Fitting a nanobody to a phage protein

The site on this phage protein posed a mixed chemical problem. Nonpolar side chains on its helices and strands lay beside loops bearing charges and exposed backbone, so a binder had to cover oily surface without stranding polar groups away from water.

Target sequence: MKKIPLTAVPNQAISFNAGSSYWKIRLYQNMDMMNADISRDGVIVCHGVRCFGGIPLLQYSRQYRPDYGNFVFDRDADWTLFGDGINLFYLDGAEFAEYQALATRKE

Starting nanobody: EVQLLESGGGLVQPGGSLRLSCAASGFTPLFLYDSWVRQAPGKGPEWVSGIDGFVGSTYYADSVKGRFTISRDNSKNTLYLQMNSLRAEDTAVYYCAKTILYNRKFKVVYRGQGTLVTVSS

Folding the sequences together gives this model.
Amino acid sequence: MKKIPLTAVPNQAISFNAGSSYWKIRLYQNMDMMNADISRDGVIVCHGVRCFGGIPLLQYSRQYRPDYGNFVFDRDADWTLFGDGINLFYLDGAEFAEYQALATRKE
Amino acid sequence: EVQLLESGGGLVQPGGSLRLSCAASGFTPLFLYDSWVRQAPGKGPEWVSGIDGFVGSTYYADSVKGRFTISRDNSKNTLYLQMNSLRAEDTAVYYCAKTILYNRKFKVVYRGQGTLVTVSS
Repeated sequence: MKKIPLTAVPNQAISFNAGSSYWKIRLYQNMDMMNADISRDGVIVCHGVRCFGGIPLLQYSRQYRPDYGNFVFDRDADWTLFGDGINLFYLDGAEFAEYQALATRKE
Repeated sequence: EVQLLESGGGLVQPGGSLRLSCAASGFTPLFLYDSWVRQAPGKGPEWVSGIDGFVGSTYYADSVKGRFTISRDNSKNTLYLQMNSLRAEDTAVYYCAKTILYNRKFKVVYRGQGTLVTVSS
């Protein structure tokens, strides 16, 4: 699991290597919520996804495969708290599968 | 397999203090949060306190704010709850738990056997 270094600003773009892929993430404030646009190896995987805590960002895309991994905020995104209470994590394919298995387990 | 073992419970007078410990064993995924949950006799479970094991941010139920302190020793893989100014209504079985944030809700995914805390004269 990798913590993505975020800056406390309302709009940012960050690029990095993770899980054998080159990722680009744009995070931006849109009214009262934060949204993300994410590409993998130059291909758009999602755009305009809302950044809610515990909701994986990569969803419903023909360009996405679960073995690529996923991104999860530990809280609803608030740019004023990036690096101070709100974090974005990359989970690789195995880590994300475990996350989903634990999250959907009967209590 | 994650195993959680609570200790430190007992009988204490009102106004007293106790320190609970929770030893964790097995592989623990890093995205799990540590928490304390209690269950008083005849009542449902109540979340008490939580700590983000990665960042160290702490959270408390209103009923315990200012009296209880959650902490973690990562080198010992041990969670603590320092309980001060104890009251009769704090009497419960205390469980340590591992929780996950999913769909904007915390879910308990592992829980220990519990340790009894009794606050009475």

All structures, and all judgments of whether binding rose, fell or held, were computed rather than measured. Numbering runs sequentially along each chain, not by an antibody scheme.

1. The replacements were F to R at position 31 (CDR1) and I to V at position 100 (CDR3). F31 had rested against target M1, L91 and Y99, and I100 against target Y99 and A103. The computed guess was that the pair weakened binding. No reliable pose emerged. A charge in a nonpolar patch may have been costly, though neither replacement was tested alone.

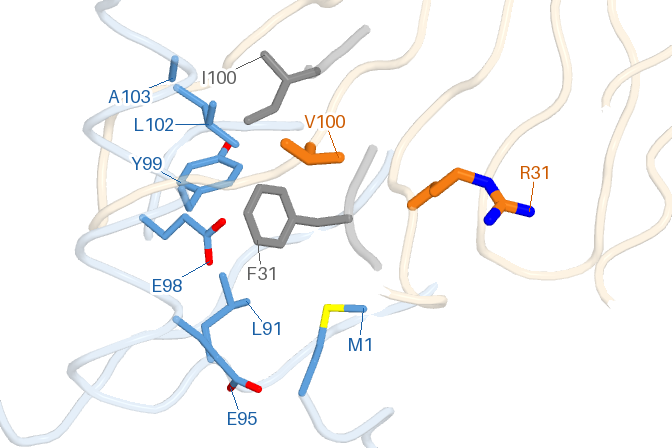
Replacements at 31 and 100 laid onto the earlier pose, with old side chains gray, new ones orange, and target residues including L91 and Y99 blue. In every panel, a dashed line is a polar contact in that particular model; only those that persist from model to model count as bonds in the text.

2. CDR3 received R to L at position 104 and K to Q at position 107. R104 had touched target F52 and I55, bonded to G53 through its backbone and formed a salt bridge with D76. K107 had hydrogen-bonded to the target's A103 backbone. The prediction: a far worse binder. Its placement was uncertain, but leucine could not have kept the salt bridge.

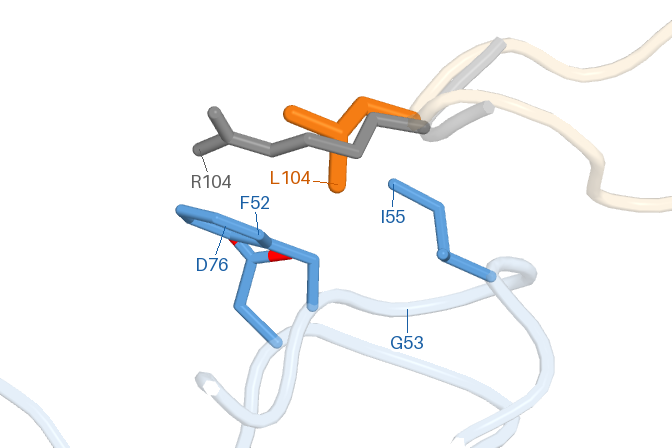
R to L at position 104, near target F52 and D76.

3. Next came Y to Q at position 102 and K to L at position 107. In CDR3, Y102 had lain against target A103 and T104, near K107's hydrogen bond. As modeled, the pair appeared to impair binding severely. No trustworthy structure resulted; leucine's lack of a side-chain hydrogen-bond donor may have contributed.

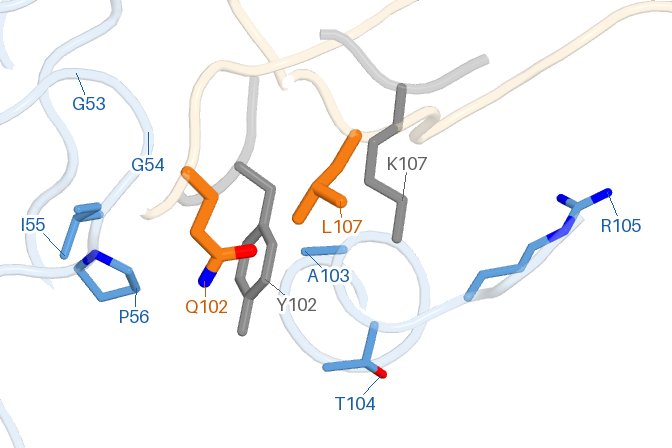
Replacements at 102 and 107, near target A103 and T104.

4. CDR3 was altered by L to D at position 101 and N to M at position 103. L101 had covered target G53, G54 and D74, while N103 had paired backbone to backbone with target G54. The predicted grip was thereby greatly loosened. The new contacts were unresolved, but aspartate plausibly repelled target D74.

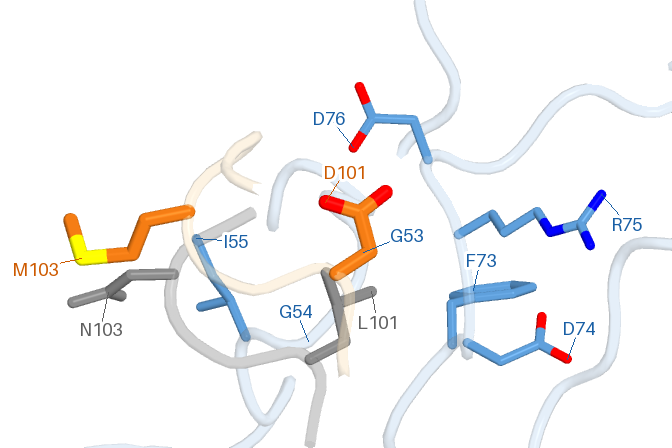
Replacements at 101 and 103, near target G54 and D74.

5. This round paired F to S at position 31 with F to N at position 106 (CDR3). F31 had occupied the nonpolar patch, whereas F106 had only grazed target R75. Carrying both, the binder was expected to bind worse than the best design so far. It could not be placed reliably; serine perhaps left the patch uncovered.

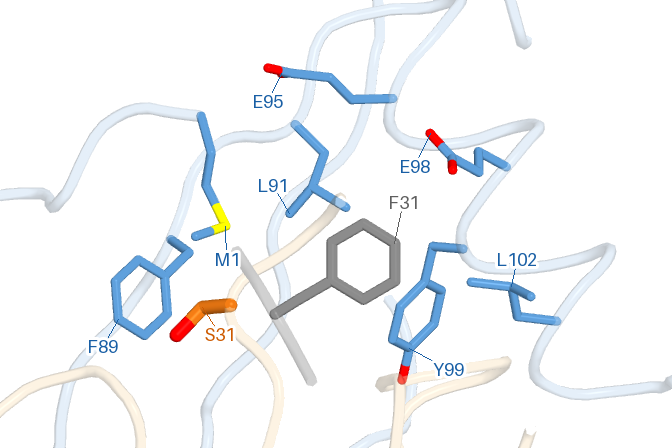
F to S at position 31 on the earlier pose, near target L91 and Y99.

6. The replacements were V to T at position 55 (CDR2) and Y to V at position 102. V55 had brushed target N87, and Y102 had met target A103 and T104. The calculation suggested stronger binding, and both were carried forward. T55 skimmed target G83, G85 and N87, while V102 kept target A103. Elsewhere, F31 gained target D74 and I100 lost target A103. These shifts did not clearly explain the gain.

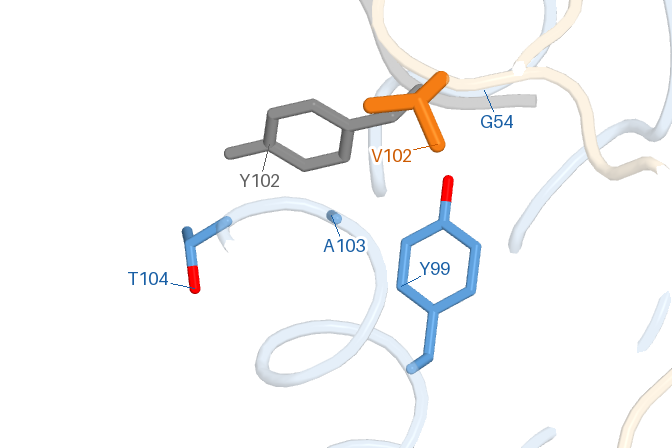
Y to V at position 102, near target A103 and T104.

7. P to Q at position 29 (CDR1) came with Y to F at position 59 (CDR2). P29 had leaned on target E98, and Y59 had by now only grazed target R75 and G85. The prediction: essentially no change in binding, so neither was kept. Q29 merely brushed target M1, while F59 and F106 settled against target R75, possibly offsetting the lost contact.

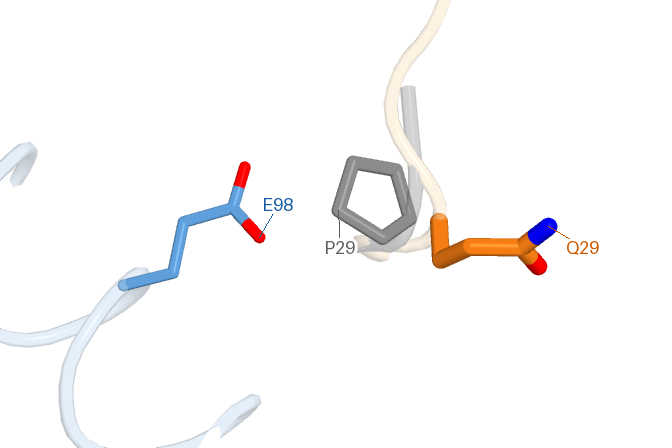
P to Q at position 29, near target E98.

8. Next were R to W at position 104 and K to D at position 107. R104 had paired with target D76, and K107 had bonded to the backbone of target L102, A103 and R105. In the model, binding appeared badly impaired. No dependable pose was found. Tryptophan could not form the salt bridge, and aspartate probably suited backbone carbonyls poorly.

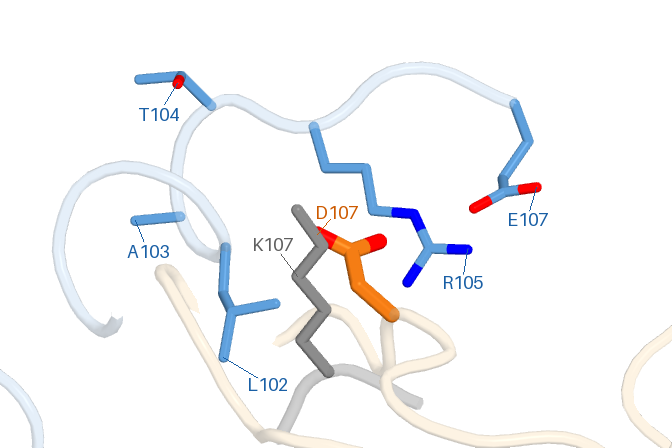
K to D at position 107, near target L102, A103 and R105.

9. The binder was altered by V to I at position 102 and R to Y at position 104. V102 had touched target A103, and R104 target F52, G53, I55 and D76. Its computed grip loosened sharply. The geometry was unclear, but an aromatic ring was probably no substitute for arginine's charge.

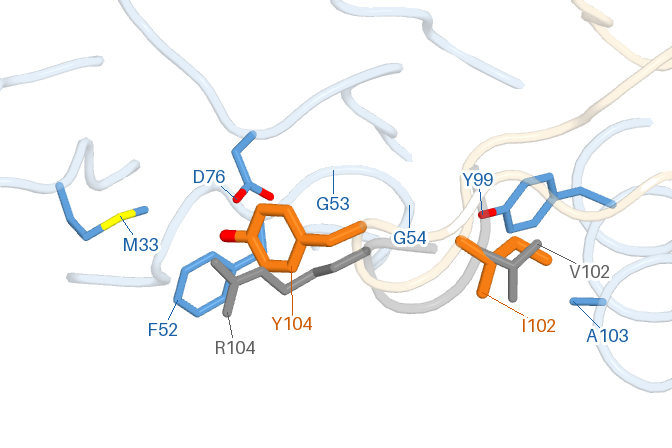
Replacements at 102 and 104 on the earlier pose, near target F52, D76 and A103.

10. L to S at position 101 accompanied N to G at position 103. L101 had covered target G53, G54, D74 and R75, beside N103's backbone bond to target G54. With this pair, predicted binding fell far below that of the best design so far. No convincing pose emerged. Serine offered less nonpolar surface, and glycine may have made the loop too flexible.

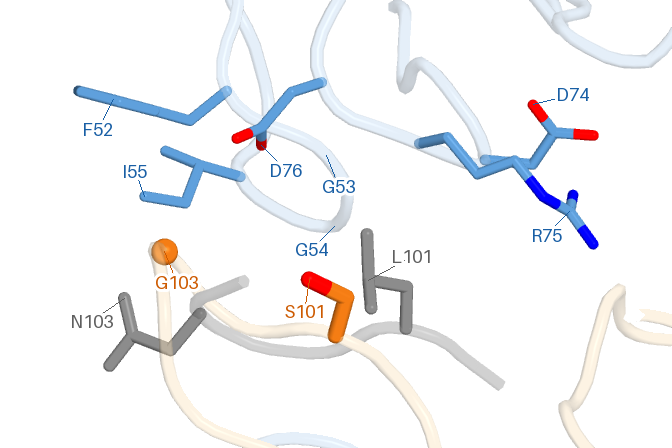
Replacements at 101 and 103, near target G53, G54 and D74.

11. CDR2 received F to Y at position 54 and Y to D at position 59. F54 had pressed on target M1, K3 and F89, while Y59 had lightly touched target R75 and G85. The computed guess was that binding stayed about the same, and neither was kept. Y54 retained target M1 and F89, D59 found no steady partner, and P29 lost target E98. The preserved ring may have sufficed.

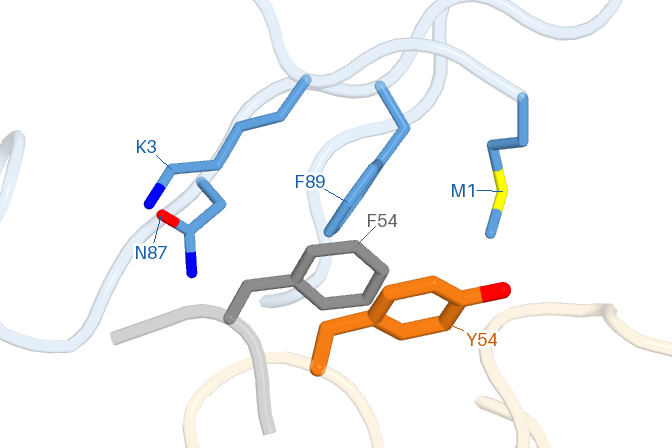
F to Y at position 54, near target M1, K3 and F89.

12. Also in CDR2 came D to Y at position 52 and S to D at position 57. D52 had hydrogen-bonded to target N87 but sat near the like charge of target D74; S57 had grazed target D84. The prediction: a better binder, so both were carried forward. Y52 lay against target F89, and I100 regained target A103. F31 traded target V72, D74 and F89 for E98 and L102. Better packing seemed a likelier cause than charge relief alone, since D57 now sat near target D74.

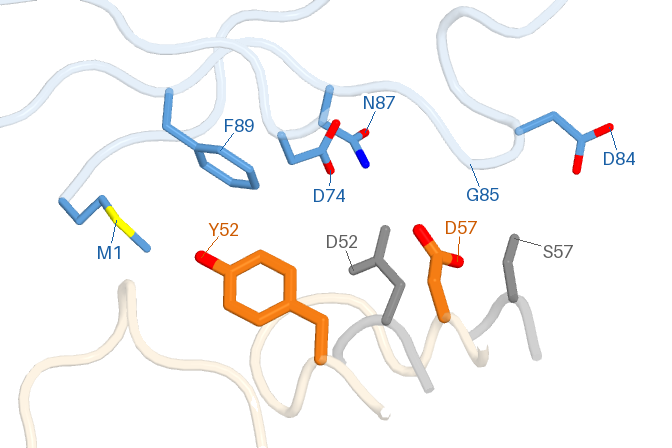
Replacements at 52 and 57, near target D74, N87 and F89.

13. The replacements were L to M at position 32 (CDR1) and R to Y at position 104. L32 had contacted target L102, and R104 target F52, G53 and D76. When modeled, they appeared to impair binding greatly. The pose was undetermined, and the missing salt bridge was again a likely cause.

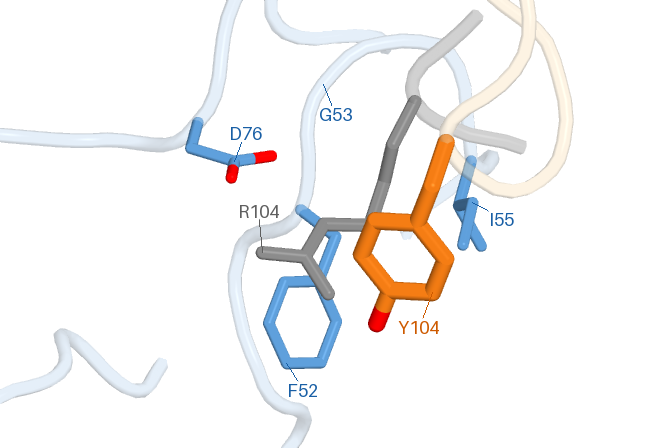
R to Y at position 104, near target F52 and D76.

14. The binder was altered by F to M at position 31 and I to R at position 100. F31 had covered target L91, E98, Y99 and L102, and I100 target Y99, L102 and A103. Its expected grip became far looser. No reliable contacts could be read, but losing a ring and adding a charge probably suited this largely nonpolar surface poorly.

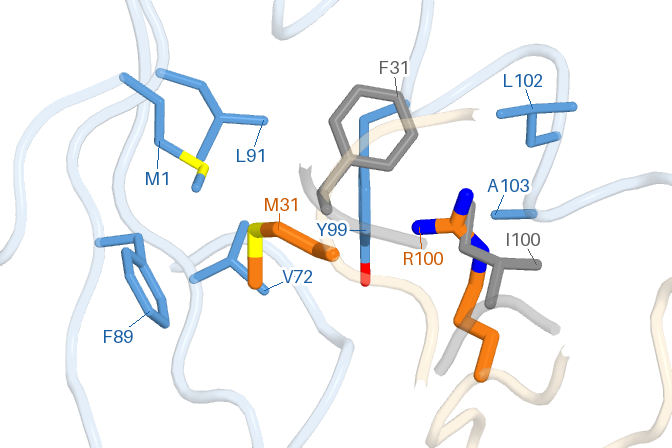
Replacements at 31 and 100, near target L91, Y99 and L102.

15. L to G at position 30 (CDR1) came with Y to M at position 52. L30 had brushed target M1, and Y52 had rested on target F89. Carrying both, the binder was predicted to bind better than the best design so far, and took its place. G30 and M52 kept those contacts, and F31 gained target M1. Added flexibility may have eased the fit, though neither replacement could be credited alone.

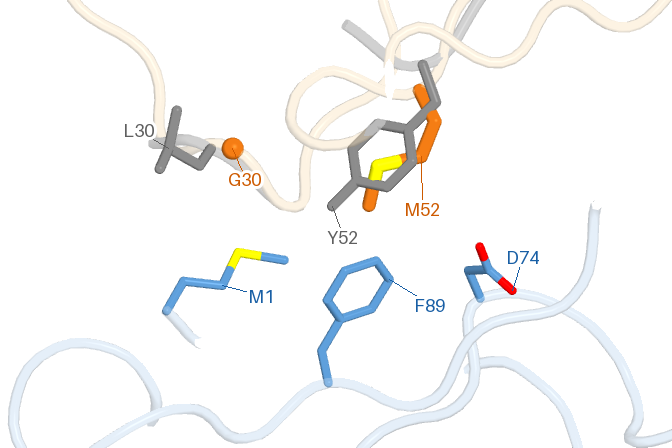
Replacements at 30 and 52, near target M1 and F89.

16. CDR3 received I to R at position 100 and N to D at position 103. I100 had lain on target Y99, L102 and A103, and N103 had bonded to the target's G54 backbone. The calculation suggested much weaker binding. Placement was unreliable, but either new charge may have been costly to bury.

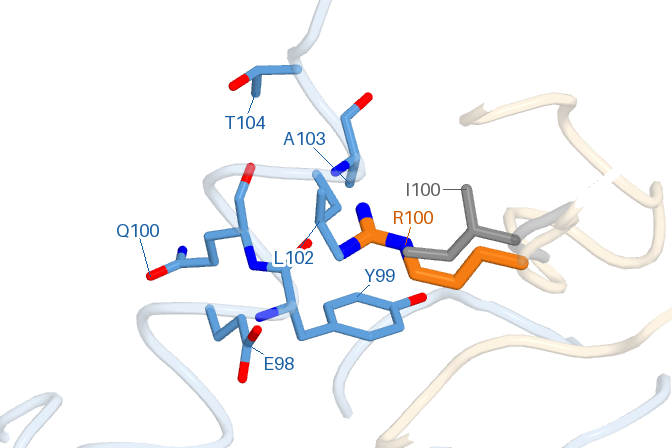
I to R at position 100 on the earlier pose, near target Y99, L102 and A103.

17. The replacements were M to L at position 52 and I to L at position 100. M52 had touched target F89, and I100 target Y99, L102 and A103. The prediction: little change in binding, so neither was kept. The leucines preserved those contacts, and L52 added target D74. Binder K107 and V109 gained hydrogen bonds to target L102 and R105 respectively, while Y110 lost target R105. Similar nonpolar side chains apparently served about equally well.

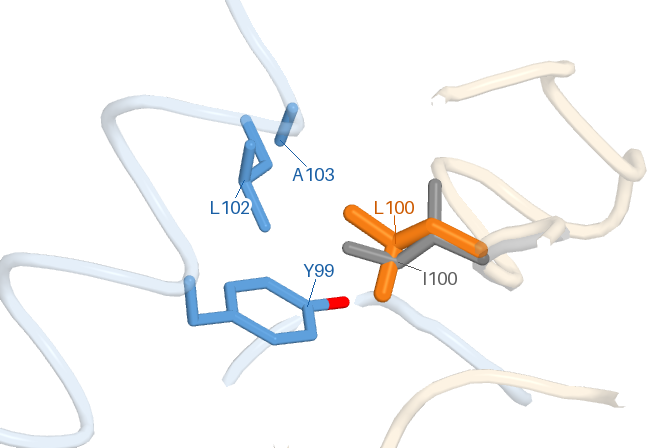
I to L at position 100, near target Y99, L102 and A103.

The best design overall came from round 15 and carried G30, M52, T55, D57 and V102. Its interface was confidently modeled, and it was predicted to bind far better than the start.

Final sequence: EVQLLESGGGLVQPGGSLRLSCAASGFTPGFLYDSWVRQAPGKGPEWVSGIMGFTGDTYYADSVKGRFTISRDNSKNTLYLQMNSLRAEDTAVYYCAKTILVNRKFKVVYRGQGTLVTVSS

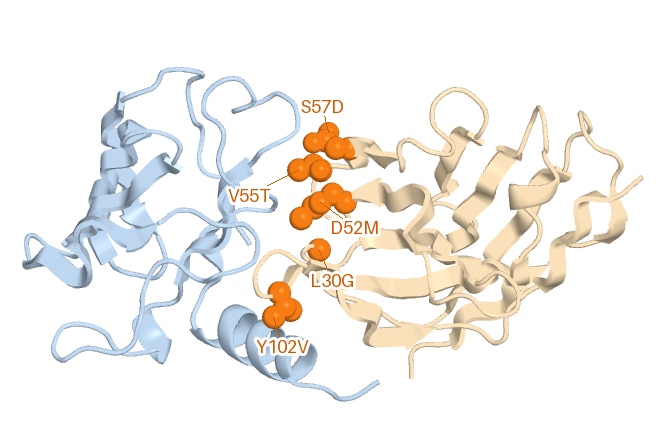
The final complex, with the target pale blue, the binder pale orange and side chains that differ from the start as orange spheres.

Against this target, the predictions favored nonpolar cover for the helical and strand surfaces: phenylalanine at binder position 31, isoleucine or leucine at 100, methionine or leucine at 52, and an aromatic ring at 54. Along the target's loops they favored binder L101 for packing, N103 with its backbone pairing, and R104 for the salt bridge to target D76, with K107 donating hydrogen bonds to the backbone at the helix end. Binder positions 29 and 59 seemed tolerant.

They disfavored variants that put charge at 31, 100, 101 or 103, or removed the positive charge at 104 or 107. Because replacements always came in pairs, each of these single-position preferences remained an inference.